Scientist: The target is the flagellar protein FliJ from Bacillaceae: MADSKTLEKLLDLRDRDKQTAQKDYKLSVERFEDVASEMYTLLKKKEDAEAAYQREIGEAPAFVGSLTSHSEYIAKLKTKIARLQTAVGNARKDMETKQDKLTAAYVETKKFERIIERKKEKHQAVVKAEESKQMDEISTLQFNKNRDW

The starting binder is a nanobody, numbered sequentially along its chain: QVQLQESGGGLVQAGESLRLSCAASGGTSSILSMGWFRQAPGKEREFVASISLIFGSTYAMDFVKGRFTISRDNSKNTLYLQMNSLKPEDTAVYYCAAGKRRAPSILEDFYDYWGQGTQVTVSS

Computed backbone of the complex, before any changes:
């Protein structure tokens, strides 16, 4: 029973570690989703701009100033996308680190819960066995008492 | 409205294999990740494996690594779980889940849609 109170406090500490890891992981997912969403948006804009550029090349006569503006816009998009690829990679690595920490915290919490369950099961088995022993002793004393007198 | 339907469950003997399928239908363009969870009798539902549909990356718990493989068929909007070397401890209802986030996740609340589950029973 005294060990049970100590074990419950230790389980509470493990659960707090799990909750902290879960919060950290959720924040890292939000950061990853933000940069990934921005990169997807820019990729779509680049695809649209490239399609527009190809249509102008295929139409005659093509206006040189318009082709230059499209090319400059596409080049700017490529530069932004390249920078975002690095940011997405860094956010992904951070997210994966946080996920591993959360998984480890989850496993530790489950191990502790199992220890407490097994101690409760062993305690109940001891209590049941002692009750059975006491009932047998009472019955024997009652039998001997009656036989003597 | 997104709907998930699991199939492929059943009764098998220890050491055998099963392949679970999860067919996604409805507005599936919003689905960016999918995963498998399981729930044994009297226990909490636990994460098994997940996959990002955008990046193709997977994450799986250690107790299934080497035995279970998550995969998908993009053309059929179908998620698979290949389960090899099955043990009685793998007996559970297996649930397919799908979410709007690109990252695979071990957290249930990251998944917006859930199937009804398919029973897998492994006898000794």
């Amino acid at each position: 029973m005294a060990d049970s109170k100590t074990l419950e406090k230790l389980l509470d500490l493990r659960d707090r570690d799990k909750q902290t890891a879960q919060k950290d992981y959720k924040l890292s997912v939000e950061r990853f989703e933000d940069v990934a969403s921005e990169m997807y948006t820019l990729l779509k804009k680049k695809e649209d701009a490239e399609a527009a550029y190809q249509r102008e090349i295929g139409e005659a006569p093509a206006f040189v100033g318009s082709l230059t503006s499209h090319s400059e816009y596409i080049a700017k998009l490529k530069t932004k996308i390249a920078r975002l690829q690095t940011a997405v990679g860094n956010a992904r690595k951070d997210m994966e680190t946080k996920q591993d920490k959360l998984t480890a915290a989850y496993v530790e919490t489950k191990k502790f819960e199992r220890i407490i369950e097994r101690k409760k099961e062993k305690h109940q088995a001891v209590v049941k066995a002692e009750e059975s022993k006491q009932m047998d002793e009472i019955s024997t004393l009652q039998f001997n008492k009656n036989r003597d007198w | 409205q997104v709907q998930l339907q699991e199939s492929g469950g059943g009764l098998v003997q220890a050491g055998e294999s099963l392949r679970l399928s999860c067919a996604a239908s409805g507005g599936t363009s919003s689905i960016l990740s999918m995963g498998w969870f399981r729930q044994a009798p009297g226990k909490e539902r636990e994460f098994v494996a997940s996959i990002s549909l955008i990046f193709g990356s997977t994450y799986a718990m250690d107790f299934v690594k080497g035995r279970f493989t998550i995969s998908r068929d993009n053309s059929k909007n179908t998620l698979y779980l290949q389960m090899n070397s099955l043990k009685p401890e793998d007996t559970a209802v297996y649930y397919c889940a799908a979410g709007k986030r690109r990252a695979p996740s071990i957290l249930e609340d990251f998944y917006d849609y859930w199937g009804q589950g398919t029973q897998v029973t492994v006898s000794s």

Where does it sit?

Colleague: On a helical surface, with CDR3 against target Y25, K26, V29, F32, E33 and L102, and CDR2 reaching F32, Q99 and T103. All structures and binding effects here come from computation, not measurement.

Scientist: In the binder's CDR2, S57 grazes target R92, while Y59 rests on Q99 and hydrogen-bonds to D100 and T103. What would you anticipate from S57E+Y59S?

Colleague: A predicted decline, so the start remains the reference. The mutant has no reliable pose, which leaves the cause open.

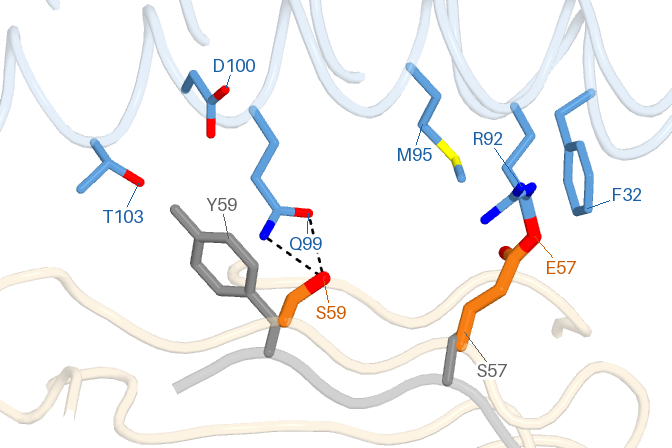
S57E+Y59S near target R92, Q99, D100 and T103, with old side chains gray, new ones orange and target residues blue. The close-ups each come from a single predicted structure, whose polar contacts are dashed; the discussion ignores those that don't recur across predictions.

Scientist: In CDR3, R101 brushes target V29 and E33, and D109 forms a salt bridge with K26. Might R101V+D109W bind more poorly?

Colleague: Yes, poorer binding is expected, again without a dependable pose. Losing the salt bridge could matter, but the swaps can't be judged separately.

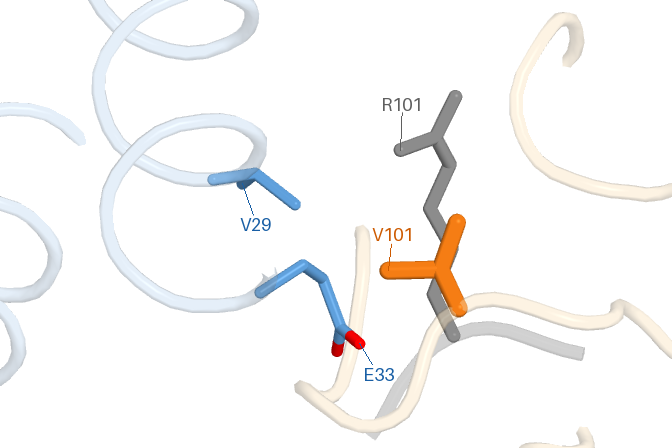
R101V beside target V29 and E33.

Scientist: CDR1's L32 has no steady contact. CDR3's R102 lies against target E33, with a salt bridge and a backbone hydrogen bond. Predict the consequence of L32K+R102F.

Colleague: Probably stronger engagement, and this becomes the reference. K32 reaches target Y40, while F102 keeps the backbone bond and spreads over E33, A36, S37 and Y40. Covering that surface may outweigh the lost salt bridge, though either swap could supply the gain.

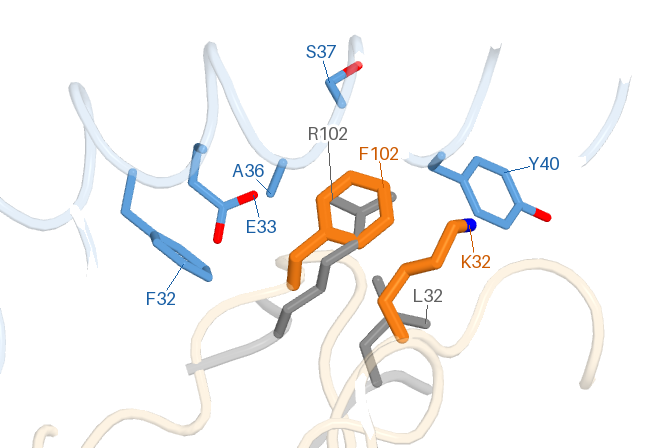
L32K+R102F with target F32, E33, A36, S37 and Y40.

Scientist: I54 in CDR2 leans on target Y40, and G99 in CDR3 makes no lasting contact. What should I54N+G99R do?

Colleague: Predicted binding falls sharply, and no pose is trustworthy. Asparagine may be a poor partner for the aromatic ring, or arginine may not fit where glycine did.

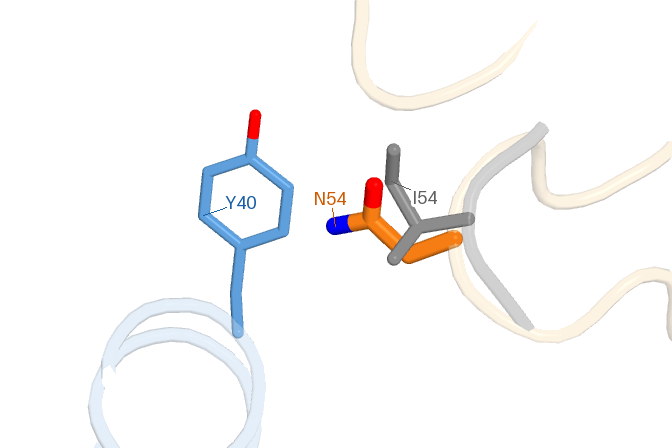
I54N near target Y40, with the mutant laid onto the earlier design's pose.

Scientist: In this reference, binder Y59 just rests on target Q99. Would Y59S alone weaken binding?

Colleague: No, it should bind better, and we carry it forward. Serine hardly touches Q99, but the backbone of binder A60 now hydrogen-bonds to it. Perhaps a small side chain lets the strand settle closer. The earlier decline may therefore reflect S57E or the different background.

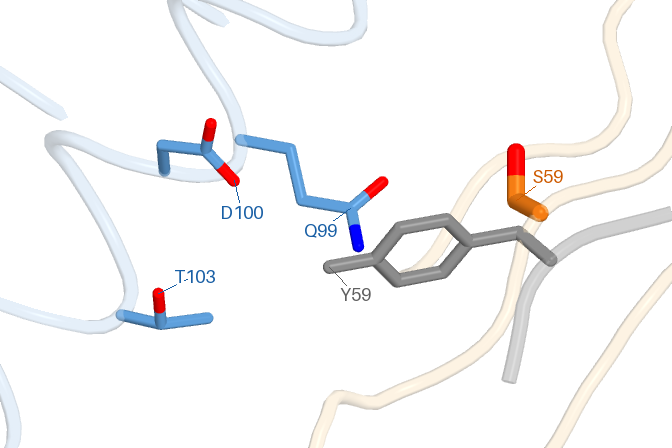
Y59S beside target Q99, D100 and T103.

Scientist: CDR2's F55 now sits against target A36 and M39. How does F55I affect engagement?

Colleague: It probably weakens it. Isoleucine finds no steady contact, and the binder also loses its A60 bond, M61's packing on target T103 and A103's on M95. The phenyl ring may help seat the wider interface.

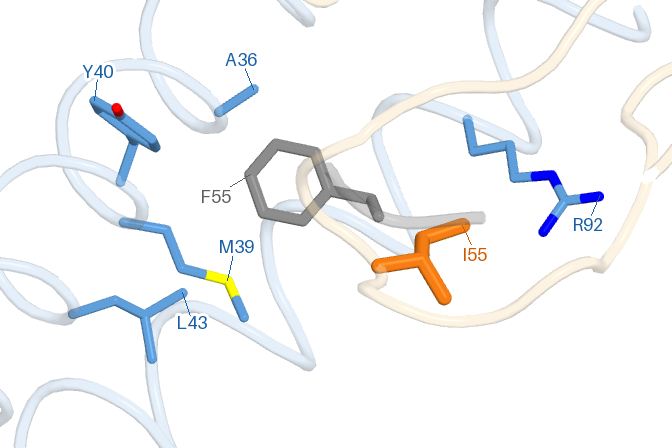
F55I near target A36, M39 and Y40.

Scientist: F110 in CDR3 covers target K26 and V29. What do you expect from F110Y?

Colleague: Essentially no change in predicted binding, so the reference stays. Tyrosine covers the same residues, suggesting room for its hydroxyl. Elsewhere, binder E44 gains a salt bridge to target K110 while the A60 and M61 contacts go.

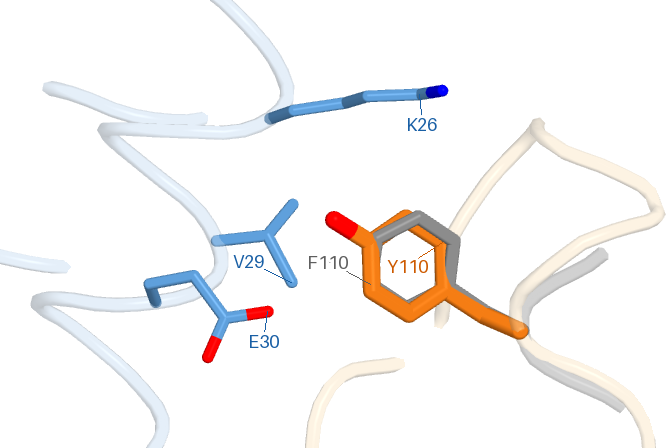
F110Y with target K26, V29 and E30.

Scientist: Also in CDR3, P104 skims target Y25, F32 and M95. I106 packs against Y25 and Q99, with a backbone bond to Y25. Might P104H+I106Q bind less well?

Colleague: Yes, that is the prediction. Histidine makes no steady contact. Glutamine stays on target Q99 and hydrogen-bonds to T103, but gives up Y25. Losing that grip, or proline's constraint on the loop, could explain it.

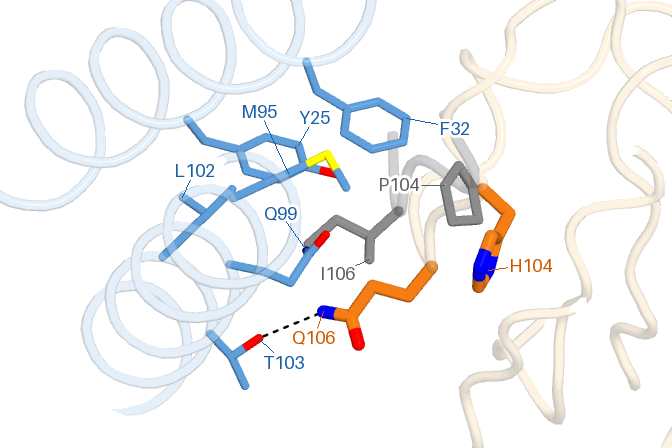
P104H+I106Q among target Y25, F32, M95, Q99 and T103.

Scientist: Binder S59 only grazes target Q99. What is the forecast for S59R?

Colleague: Probably weaker engagement. Arginine lies along target E96 and Q99 and hydrogen-bonds to Q99, yet the A60 bond and M61's contact with T103 disappear. Like tyrosine, it may be too bulky here, despite touching more of the target.

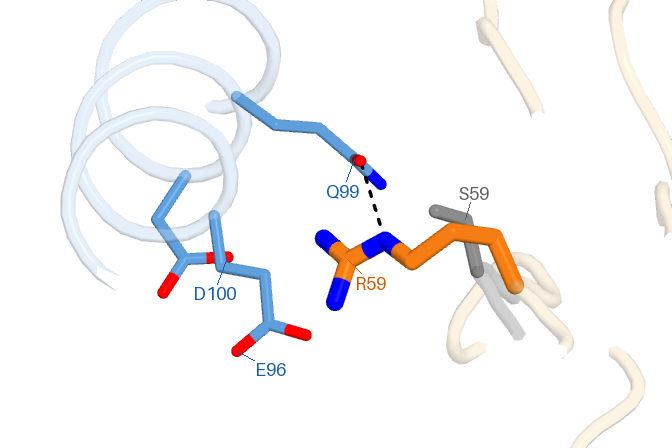
S59R beside target E96, Q99 and D100.

Scientist: Back to binder F55, on target A36 and M39. What would you anticipate from F55L?

Colleague: A large predicted decline. Leucine touches target F32 instead, and binder S59 replaces A60 in bonding to Q99. Being hydrophobic seems insufficient here, though the contacts don't explain why leucine fares worse than isoleucine.

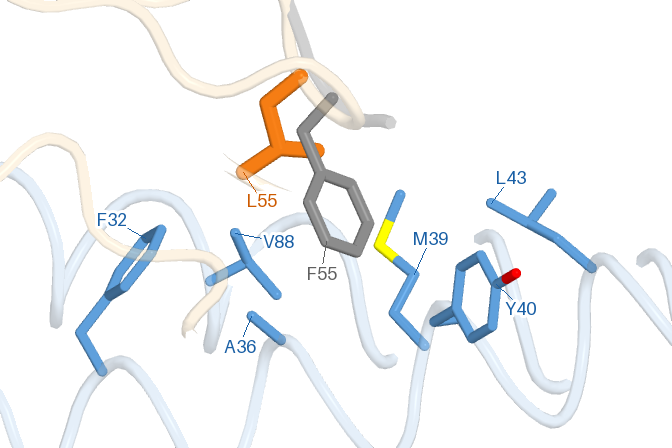
F55L near target F32, A36 and M39.

Scientist: Binder P104 has only its light touch on target Y25, F32 and M95. Would P104Y lower affinity?

Colleague: Yes, lower affinity is expected. Tyrosine packs against M95, but neighbouring binder A103 loses that contact, and the A60 bond goes. As with histidine, proline's effect on loop shape may be what is missing.

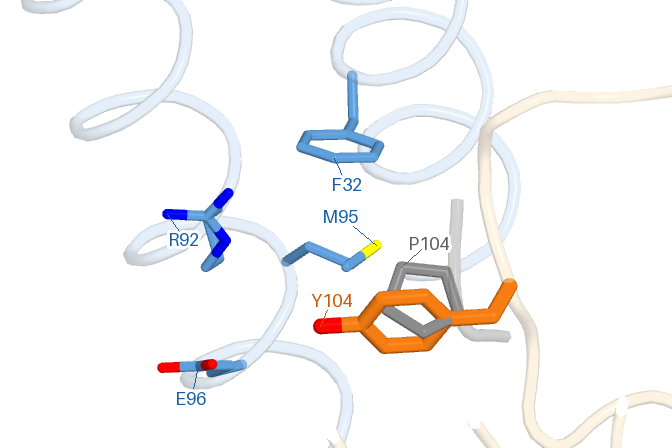
P104Y with target F32, R92, M95 and E96.

Scientist: Binder F55 contacts target A36 and M39, and F102 spans E33, A36, S37 and Y40. Predict the consequence of F55W+F102Y.

Colleague: Probably much weaker engagement. Y102 keeps the same partners, while W55 holds A36 and trades M39 for F32. Tryptophan may be too large, consistent with position 55 being particular about shape, but the added hydroxyl at 102 could also cost something.

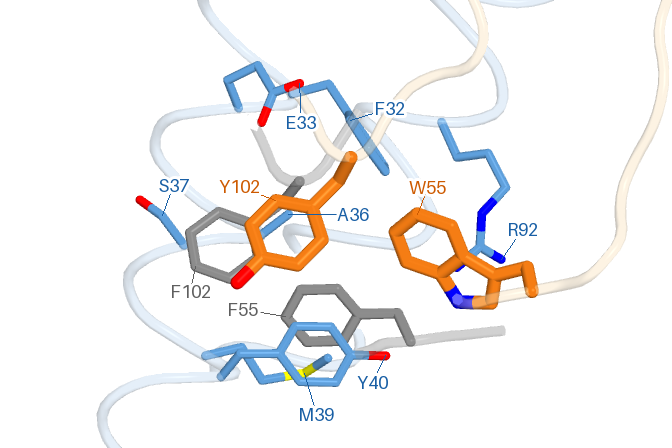
F55W+F102Y with target F32, E33, A36, S37, M39 and Y40.

Scientist: S105 in CDR3 lightly touches target Y25 and V29. What should S105V bring?

Colleague: A predicted improvement, making it the new reference. Valine packs against V29, plausibly a better nonpolar match than serine. Binder E46 gains a hydrogen bond to target Y106, F55 shifts from M39 to F32, and S59 takes over the Q99 bond from A60. So the A60 bond appears dispensable.

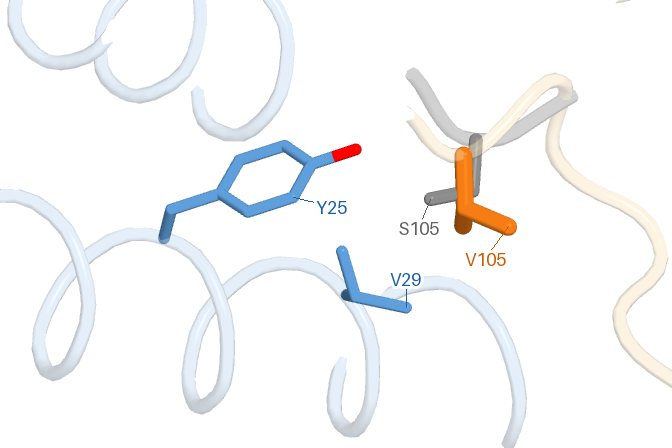
S105V beside target Y25 and V29.

Scientist: Binder F110 now lies on target Y25, K26 and V29. Might F110L bind more poorly?

Colleague: No, binding should be similar, and we keep the reference. Leucine retains only K26, and the E46 bond is lost. Together with the tyrosine result, that suggests a tolerant position.

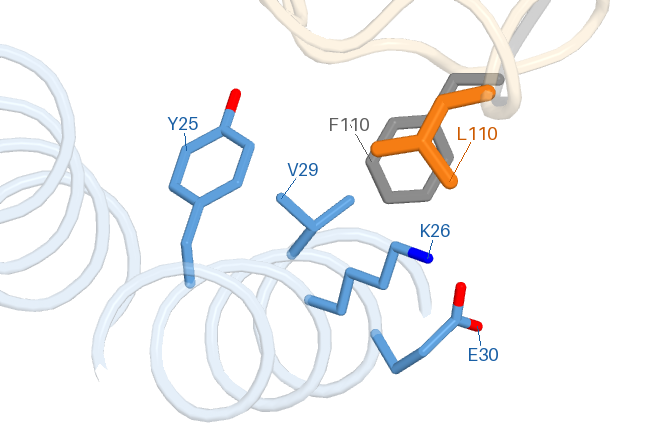
F110L with target Y25, K26, V29 and E30.

Scientist: Binder F102 covers target E33, A36, S37 and Y40, A103 sits on F32 and M95, and both backbones bond to E33. How does F102G+A103G engage?

Colleague: Probably far more weakly. G102 keeps its backbone bond but none of the packing, and G103 merely brushes target F32 and E33. Lost surface and a floppier loop are both plausible causes.

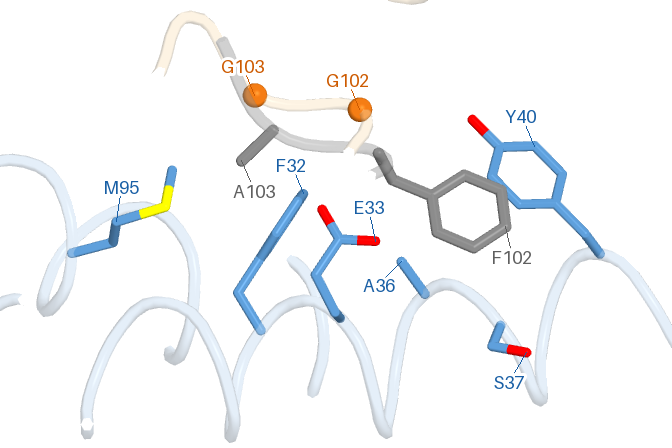
F102G+A103G with target F32, E33, A36, S37, Y40 and M95.

Scientist: Binder S57 grazes target R92, while R101 rests on E33 and now forms a salt bridge with E30. What do you expect from S57I+R101Q?

Colleague: Essentially unchanged predicted binding, so neither swap is kept. Isoleucine packs against target F32 and R92, while glutamine loses the bridge and scarcely reaches E33. The effects may cancel, or both may be small.

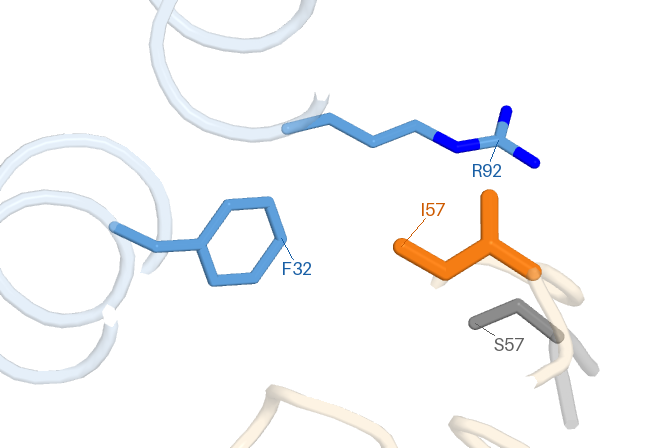
S57I beside target F32 and R92.

Scientist: Which design is best overall?

Colleague: The one carrying L32K+Y59S+R102F+S105V, which has a confidently modelled interface and is predicted to bind far better than the start: QVQLQESGGGLVQAGESLRLSCAASGGTSSIKSMGWFRQAPGKEREFVASISLIFGSTSAMDFVKGRFTISRDNSKNTLYLQMNSLKPEDTAVYYCAAGKRFAPVILEDFYDYWGQGTQVTVSS

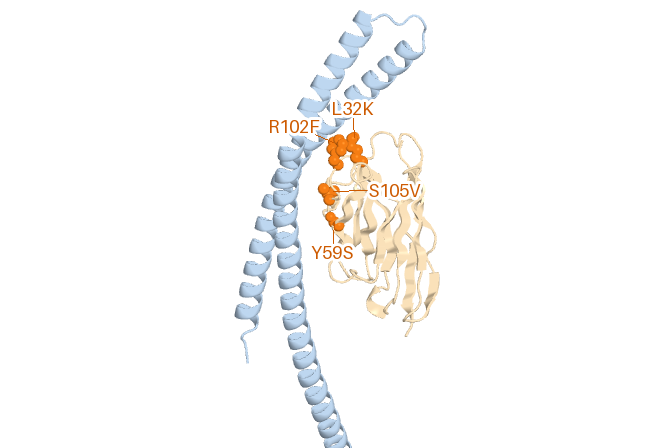
The final complex, with the target pale blue, the binder pale orange and side chains that differ from the start as orange spheres.

Scientist: So what does this target want from a binder?

Colleague: The predictions favor close, largely nonpolar packing along its helices, led by CDR3. Binder F102 covers target E33 through Y40, where I54 and K32, introduced alongside F102, also made contact. A103 fits against target F32 and M95, and the backbones at 102 and 103 bond to E33. Binder V105 meets target V29, while I106 and L107 span Y25 and L102. Binder R101 and D109 pair with target E30 and K26, though neither bridge was tested alone.

They also favor phenylalanine at binder position 55, a small serine at 59 and proline at 104, whereas 110 accepts phenylalanine, tyrosine or leucine. Avoid aliphatic replacements at 55, bulk at 59 and paired glycines at 102 and 103. Treat the other declining pairs with caution, remembering that a swap which hurts in company may help alone or in another background.